The target is a DUF309 domain-containing protein from Archaea. Its binding site combines a largely hydrophobic stretch of helix with neighboring loops that carry charged side chains.

Target sequence: MKWDSELWKNNQGYLFGIDLYNFHYYWEAHEAWEGLWIASVRNSSEHRFLQGLIKLGAALLKIRMAEYEIQDLIGARNLASSGIDLLSKVGIDQFMGLEIPKFLESYQDFVNPIYDNQIPVIDRKTPRIKLMI

Starting nanobody sequence: QVQLQESGGGLVQPGGSLRLSCSASGSDFSELLMGWYRQALGKQRELVANIFPRGVADYIDSVKGRFTISRDNAKNMVYLQMNSLKPEDTAVYFCNAKEIPGRGSLSLDQYWGQGTQVTVSS

In silico complex, binder last:
Amino acid sequence: MKWDSELWKNNQGYLFGIDLYNFHYYWEAHEAWEGLWIASVRNSSEHRFLQGLIKLGAALLKIRMAEYEIQDLIGARNLASSGIDLLSKVGIDQFMGLEIPKFLESYQDFVNPIYDNQIPVIDRKTPRIKLMI
Amino acid sequence: QVQLQESGGGLVQPGGSLRLSCSASGSDFSELLMGWYRQALGKQRELVANIFPRGVADYIDSVKGRFTISRDNAKNMVYLQMNSLKPEDTAVYFCNAKEIPGRGSLSLDQYWGQGTQVTVSS
């Protein structure tokens, strides 16, 4: 089912995924975005953007799981690095309401401790996705 | 610290309507997951409906099509429009707010209003 990124303000699945991500429901955010991602044109800005968001959320899920199993930091690093790379390659600074460079700076600062085998705490200070109207 | 105040409960005949209101203060309302729960006499409190910051709502099956939850983020208000009321809807209705905890925790912080009685009876 095709969708239009310029109409993102009316895309319920996209917006619901943002709310889920911001409430730390990272698995559910992935589910909300997956259909949009699958329906996007391969190698489009839309495809990179959604794949990146999904990976960045999955990295945070792995970080939370690392409190139980430290080996999950390996997956967290891979997902975070890949998601950051995908978003940096969207090619448009403000895409679907997200100011990508500002978000990536905050996200990277938050996750950087995982590269030193430290587990950042996911709480109210965890960078949120803020959509600009 | 979120403070919630409900209003709009009362006595109504079957088939009637009521609109519950809940005002919130003490935190950024636009970041809250808002909801209505109800507790019938002798029963456990159950979810009725919730609404995410950007307006996606979810309902239990028994109220779908009859109840509508909405929010006004500019006024820090959440509403529950209850139509086609049935005797089984009789309960104390509670406004609920959930937010991300300020300290590391796996659970959301929850806040409750005092409750408002809804009685559906002939």

Residues are numbered sequentially along each chain, not by an antibody scheme. All structures here are computed, and every effect on binding is a prediction drawn from them, not a measurement.

At the start, the binder's CDR2 lies against the target's helix around Phe16 and Asp19, CDR3 spans the target's Phe23 and Arg124, and Glu31 in CDR1 pairs with the target's Arg128. Each variant makes swaps in the template, meaning the best binder so far.

Does swapping leucine 32 to glycine and isoleucine 100 to glutamate give a binder at least as good as the template? No, it is predicted to fall far short, and no reliable complex emerges. In the template, Leu32 in CDR1 only grazes the target's Phe23, while Ile100 in CDR3 nestles against the target's Phe23, His24, Asp123 and Arg124. A charge in that snug spot is probably costly, though glycine may also loosen CDR1.

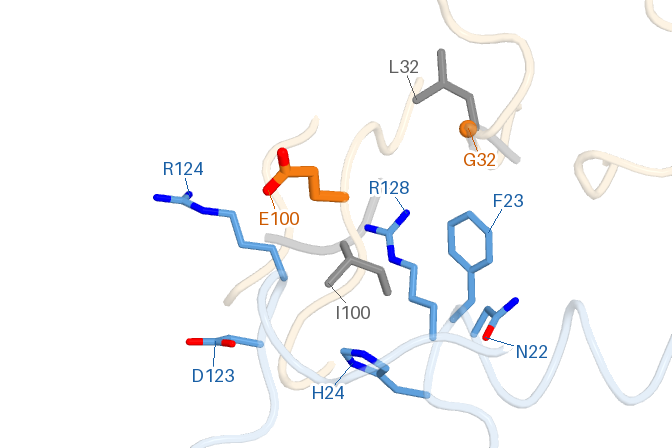
Isoleucine 100 to glutamate and leucine 32 to glycine near the target's Phe23, His24 and Arg124, with old side chains gray, new ones orange and target residues blue. These views use one predicted model apiece and draw its polar contacts as dashes; the description keeps to bonds found in a majority of the models.

Would leucine 32 to glutamate, valine 56 to leucine and glycine 104 to isoleucine be preferred over the template? No, the template is predicted to bind far better, and the variant finds no dependable placement. Of the original residues, only Val56 in CDR2 makes firm contact, with the target's Phe16. Leu32 and Gly104 may help shape their loops, but the contacts do not explain the loss.

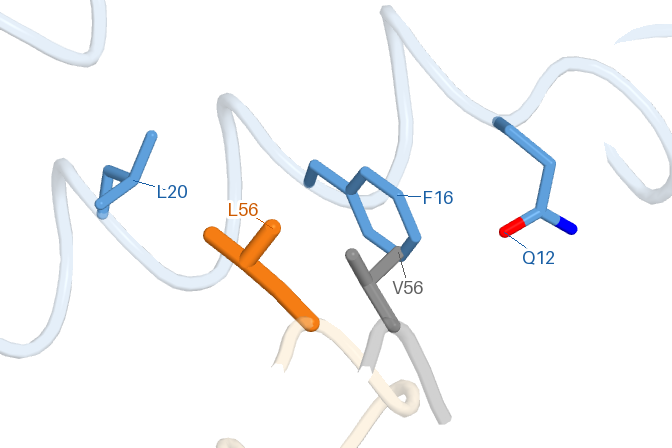
Valine 56 to leucine beside the target's Gln12, Phe16 and Leu20.

Where does arginine 54 to leucine stand relative to the template? Far ahead in predicted binding, and it becomes the new template. Both side chains at this CDR2 position rest against the target's Leu15, Ile18 and Asp19, and a backbone hydrogen bond to Asp19 persists. Arginine's salt bridge to Asp19 disappears, as does the binder's Phe52 contact with the target's Leu20. The likely lesson is that this greasy patch rewards a hydrophobic partner more than a charge pair.

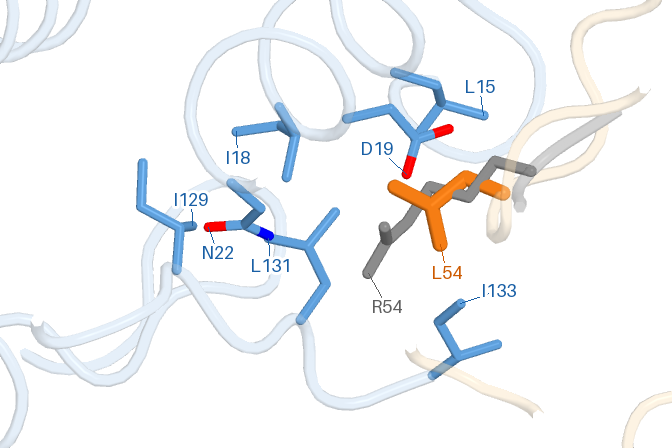
Arginine 54 to leucine among the target's Leu15, Ile18, Asp19 and Leu131.

What do valine 56 to leucine, arginine 103 to tyrosine and leucine 108 to threonine do to binding? They are predicted to impair it. Leu56 adds the target's Leu20 and a backbone hydrogen bond to Asp19, and Tyr103 reaches the target's Glu67 and Val121. However, Thr108 gives up leucine's hold on the target's Phe23, the binder's Phe52 shifts from Phe16 to Tyr25, and its Ile100 loses a backbone hydrogen bond to Arg124. The new contacts apparently cannot repay those losses.

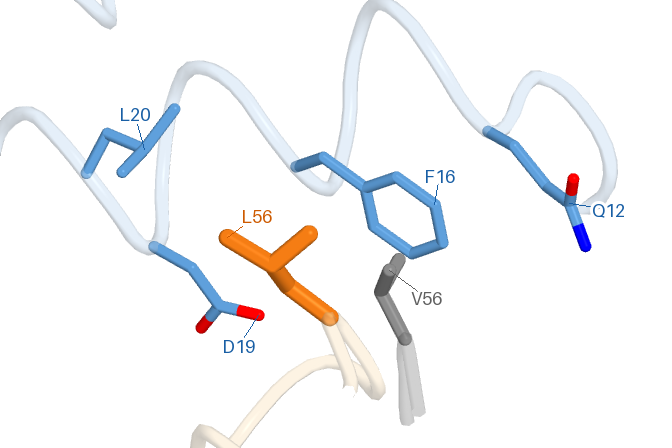
Valine 56 to leucine near the target's Phe16, Asp19 and Leu20.

Can phenylalanine 52 to leucine with isoleucine 100 to phenylalanine at least match the template? No, it falls far short in the prediction, with no trustworthy binding arrangement. The template's Phe52 covers the target's Phe16, Asp19 and Phe23, and Ile100 also meets Phe23. Leucine may cover too little, or the new ring at 100 may crowd its space.

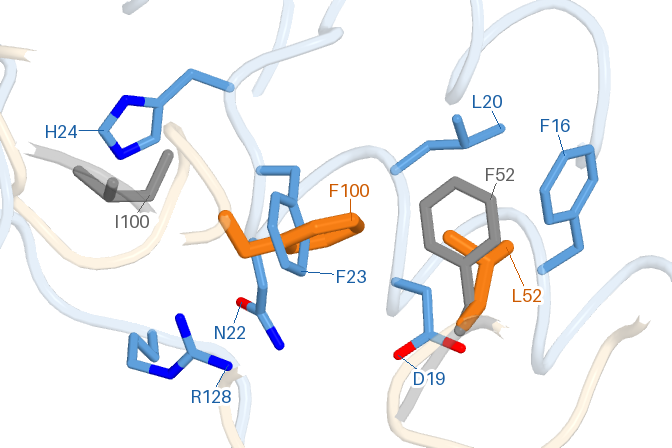
Isoleucine 100 to phenylalanine and phenylalanine 52 to leucine, overlaid on the template's pose near the target's Phe16, Phe23 and His24.

Is proline 101 to alanine with leucine 108 to phenylalanine preferable to the template? No, predicted binding is about the same, so the template stays. Ala101 loses proline's backbone hydrogen bond to the target's Arg124. Phe108 keeps the target's Phe23 and adds Tyr25, while the binder's Leu106 picks up His24. The gains and the loss may offset, or each may matter little.

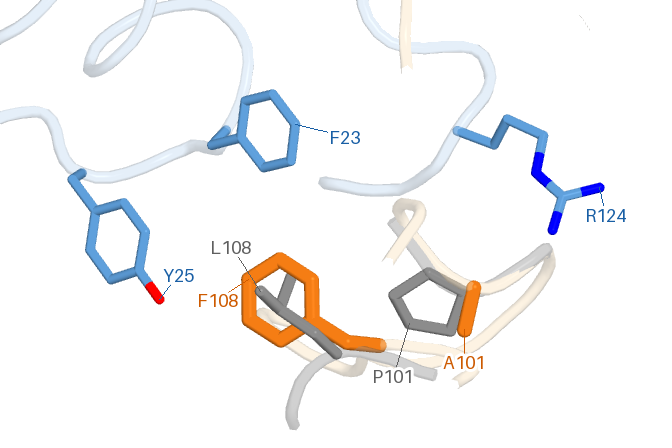
Leucine 108 to phenylalanine and proline 101 to alanine beside the target's Phe23, Tyr25 and Arg124.

How do serine 30 to aspartate, phenylalanine 52 to tryptophan and leucine 54 to arginine compare with the template? The variant is predicted to trail it. Asp30 loses serine's faint contact with the target's Arg128, Trp52 extends to the target's Leu20 and Tyr25, and Arg54 restores the salt bridge to Asp19. Given the earlier single swap at 54, arginine is the likeliest liability.

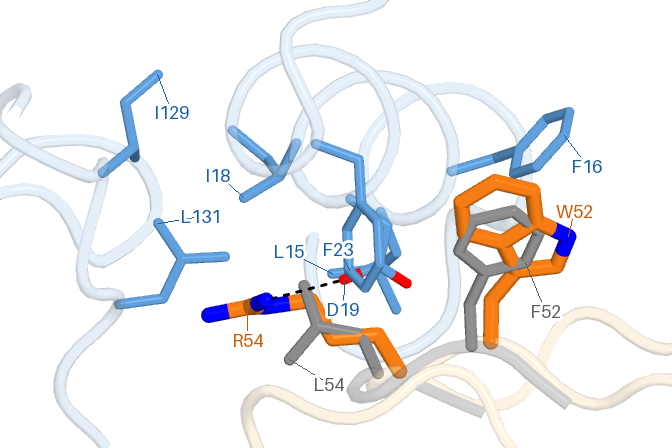
Leucine 54 to arginine and phenylalanine 52 to tryptophan by the target's Leu15, Phe16, Asp19 and Phe23.

Briefly, how does glycine 55 to leucine affect binding? It weakens predicted binding. Either residue merely brushes the target's Asp19, although the binder's Leu106 gains contact with the target's Arg64. The contacts offer no explanation, but glycine may allow a CDR2 backbone turn that leucine strains.

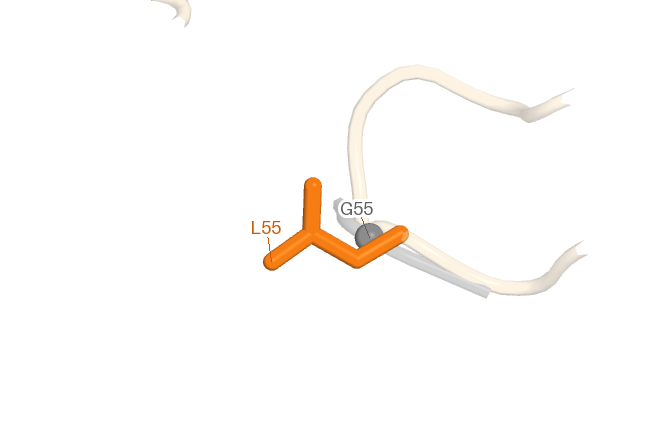
Glycine 55 to leucine, with no target residue close enough to be drawn.

Does valine 56 to methionine with leucine 108 to valine hold its own against the template? No, it is predicted to bind far worse. Met56 meets the target's Phe16 as valine did, but Val108 no longer holds the target's Phe23. As with threonine, a short side chain at 108 seems unable to reach that ring, though methionine may share the blame.

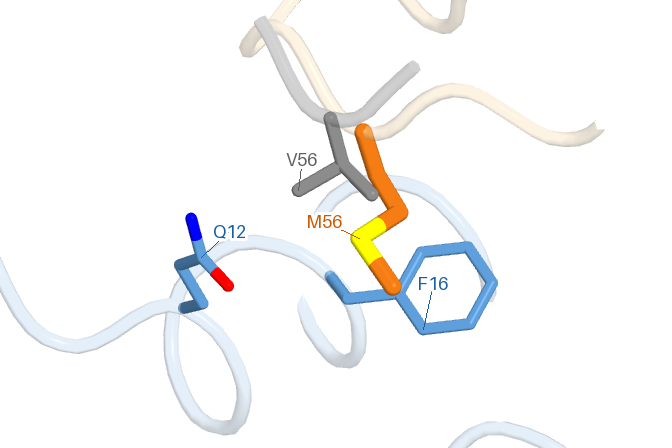
Valine 56 to methionine beside the target's Gln12 and Phe16.

Would phenylalanine 52 to tryptophan with valine 56 to arginine be the better choice for engaging the target? Yes, it is predicted to bind better, and both swaps enter the template. Trp52 retains the target's Phe16, Asp19 and Phe23 and adds Leu20 and Tyr25, while Arg56 takes over valine's contact with Phe16. The broader indole ring plausibly covers more hydrophobic surface, and arginine can lie against an aromatic face, but neither swap is tested alone.

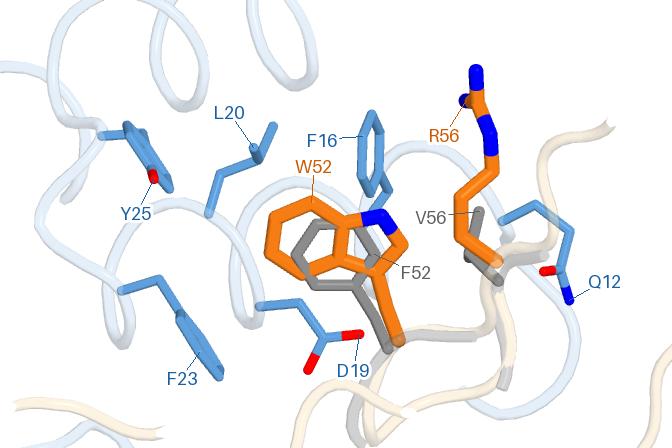
Phenylalanine 52 to tryptophan and valine 56 to arginine against the target's Phe16, Leu20, Phe23 and Tyr25.

Where does proline 53 to asparagine with arginine 56 to lysine stand? Far behind the template in predicted binding, without a credible docked structure. The template's Pro53 sits against the target's Asp19 and Phe23, and Arg56 against Phe16. Lysine preserves the charge, so the likelier problem is replacing a rigid, nonpolar proline in the middle of CDR2.

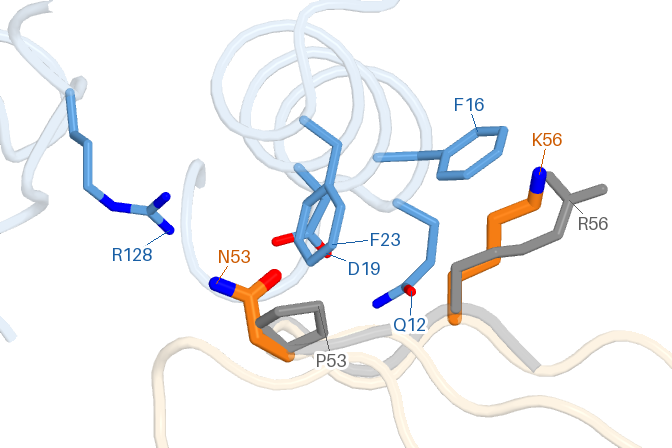
Proline 53 to asparagine and arginine 56 to lysine, overlaid on the template's pose near the target's Phe16, Asp19 and Phe23.

What is the effect of glutamate 31 to valine with leucine 54 to valine? Predicted binding drops sharply. Val31 still touches the target's Arg128 but cannot form glutamate's salt bridge. Val54 keeps the target's Leu15 and Asp19 but no longer reaches Ile18. Either loss could matter, and a new contact between the binder's Glu99 and the target's Arg124 does not compensate.

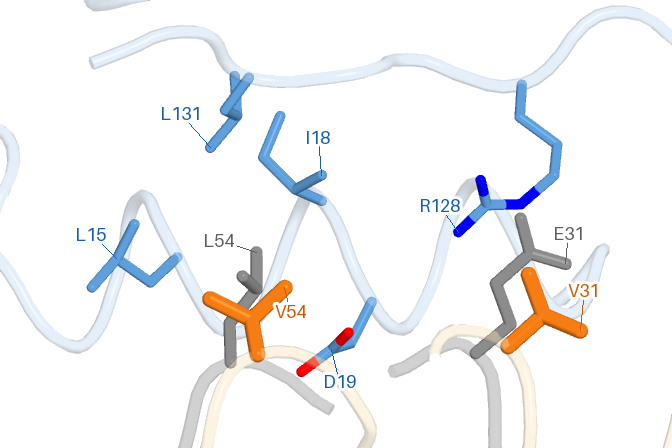
Leucine 54 to valine and glutamate 31 to valine near the target's Leu15, Ile18 and Arg128.

Is leucine 54 to arginine with proline 101 to tyrosine at least as good as the template? No, it is expected to bind far worse. Arg54 again pairs with the target's Asp19, but Tyr101 loses the backbone hydrogen bond to Arg124. The binder's Glu31 and Glu99 also lose their salt bridges to the target's Arg128 and Arg124. Bulky tyrosine may disturb this charged region, adding to arginine's known cost at 54.

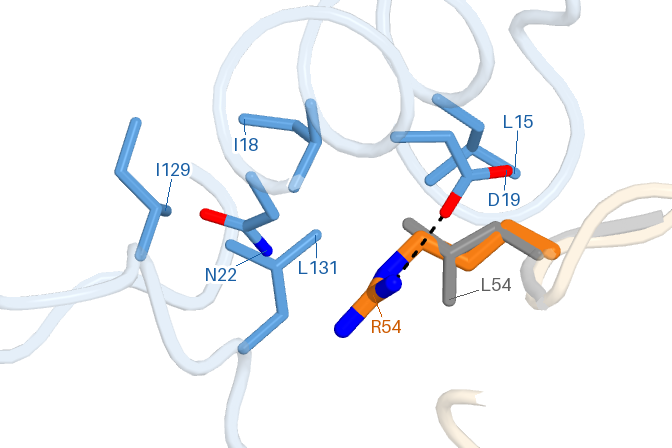
Leucine 54 to arginine by the target's Leu15, Ile18 and Asp19.

Would arginine 56 to lysine, proline 101 to aspartate and glycine 102 to alanine be preferred? No, the variant is predicted to be roughly level, and the template stays. Lys56 keeps the target's Phe16, while Asp101 and Ala102 only skim Arg124, which the binder's Glu99 now lies against. Proline's hydrogen bond again seems dispensable, and tolerance of lysine here points further to Pro53 as the cause of the earlier drop.

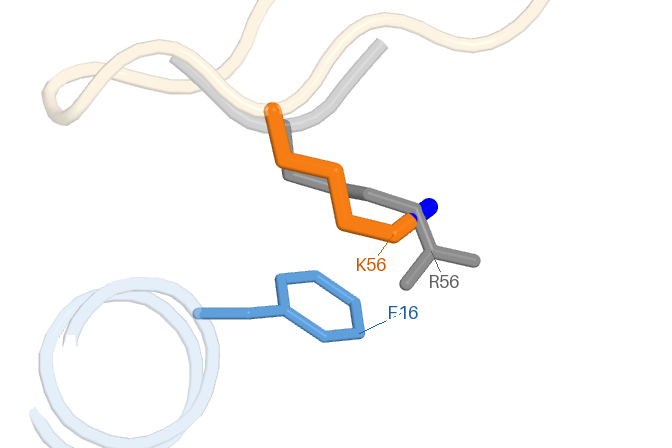
Arginine 56 to lysine beside the target's Phe16.

How does tryptophan 52 to leucine with proline 101 to tyrosine rank against the template? Far behind in predicted binding, with no convincing complex. Leucine probably cannot replace tryptophan's spread from the target's Phe16 to Tyr25, and tyrosine may again unsettle CDR3 near the target's Arg124. Each swap has appeared in another poor variant, so both remain suspects.

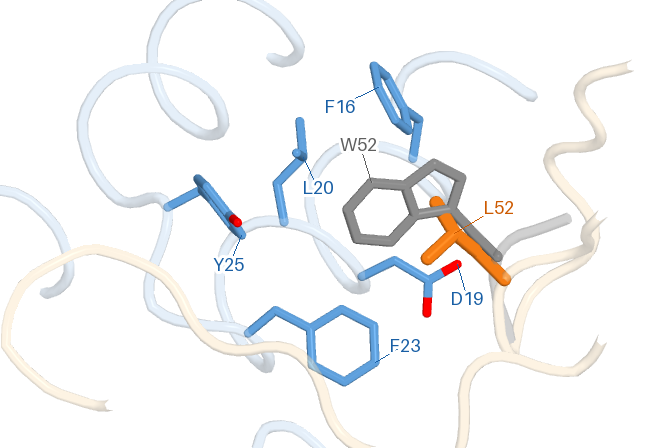
Tryptophan 52 to leucine near the target's Phe16, Leu20, Phe23 and Tyr25.

In short, what does leucine 54 to threonine do? It severely impairs predicted binding, leaving the nanobody's placement uncertain. Threonine is shorter and more polar than the leucine that lies against the target's Leu15 and Ile18. Together with arginine and valine, it suggests that this position needs both reach and hydrophobic character.

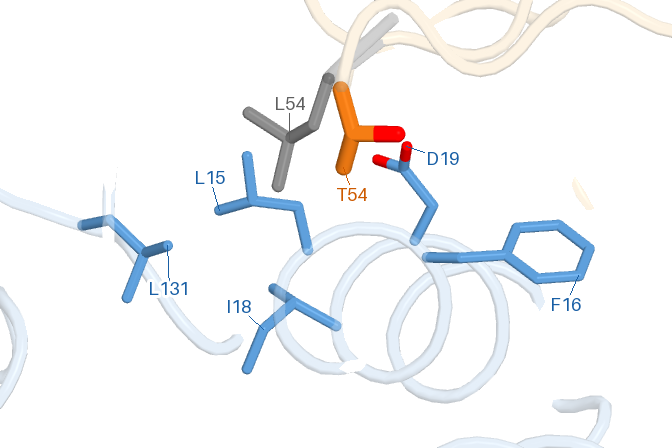
Leucine 54 to threonine, overlaid on the template's pose near the target's Leu15, Ile18 and Asp19.

Do lysine 98 to alanine, glycine 102 to valine and aspartate 109 to glutamate meet the template's standard? Yes, they are predicted to surpass it, and all three CDR3 swaps are carried forward. The contacts hardly change: position 98 still grazes the target's Phe23, 102 grazes Asp123 and Arg124, and 109 keeps its salt bridge to Arg124. Less positive charge or glutamate's longer reach might help, but the source of the gain is unresolved.

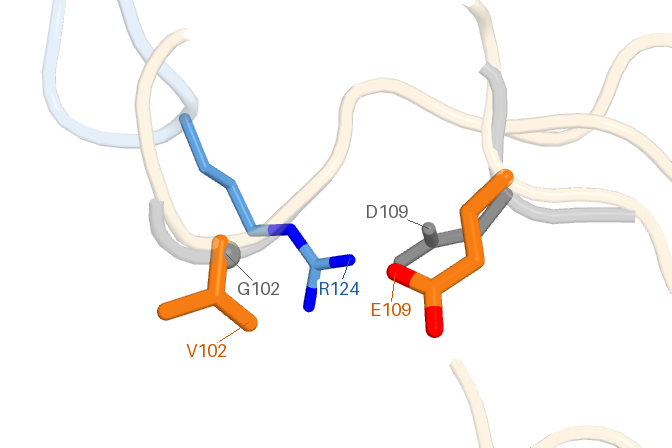
Glycine 102 to valine and aspartate 109 to glutamate near the target's Arg124.

Would arginine 56 to proline, arginine 103 to aspartate and glycine 104 to serine be favored over the template? No, the template is predicted to bind better. Pro56 keeps the target's Phe16 and adds Leu15, while positions 103 and 104 remain peripheral. The binder's Ile100 loses contact with the target's Asp123, perhaps because Asp103 brings a like charge nearby, though no swap is isolated.

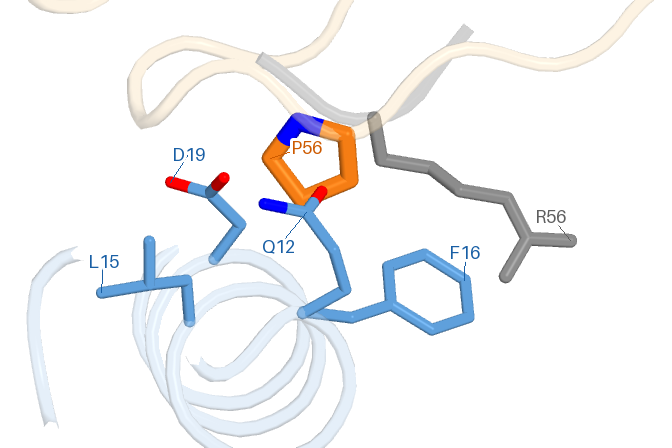
Arginine 56 to proline beside the target's Leu15, Phe16 and Asp19.

The best design overall therefore carries Trp52, Leu54, Arg56, Ala98, Val102 and Glu109. It is predicted to bind far better than the starting nanobody, and its interface is modeled with confidence.

Final nanobody sequence: QVQLQESGGGLVQPGGSLRLSCSASGSDFSELLMGWYRQALGKQRELVANIWPLGRADYIDSVKGRFTISRDNAKNMVYLQMNSLKPEDTAVYFCNAAEIPVRGSLSLEQYWGQGTQVTVSS

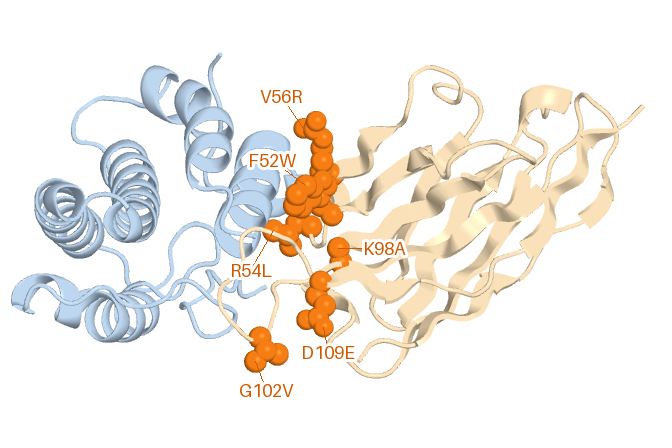
The whole final complex, with the target pale blue, the binder pale orange and side chains that differ from the start as orange spheres.

What does this target want from a binder? Above all, the predictions favor hydrophobic coverage of its helix by CDR2. The clearest evidence is for leucine at binder position 54, against the target's Leu15 and Ile18. Beside it they favor Pro53, a large aromatic at 52 spanning the target's Phe16 to Tyr25, and a flexible Gly55, with arginine or lysine at 56 over Phe16. Around the target's Phe23, the favored design keeps Leu33, Ile100 and a sizable hydrophobic residue at 108. Its acidic side chains face the target's arginines, Glu31 toward Arg128 and Glu99 and Glu109 toward Arg124.

The predictions argue against arginine or threonine at binder position 54 and leucine at 55. Less certainly, since these swaps come in groups, they disfavor replacing Glu31, Leu32, Pro53 or Ile100, leucine at 52, valine at 54, tyrosine at 101 and short side chains at 108. An added contact, even a salt bridge, does not by itself improve predicted binding.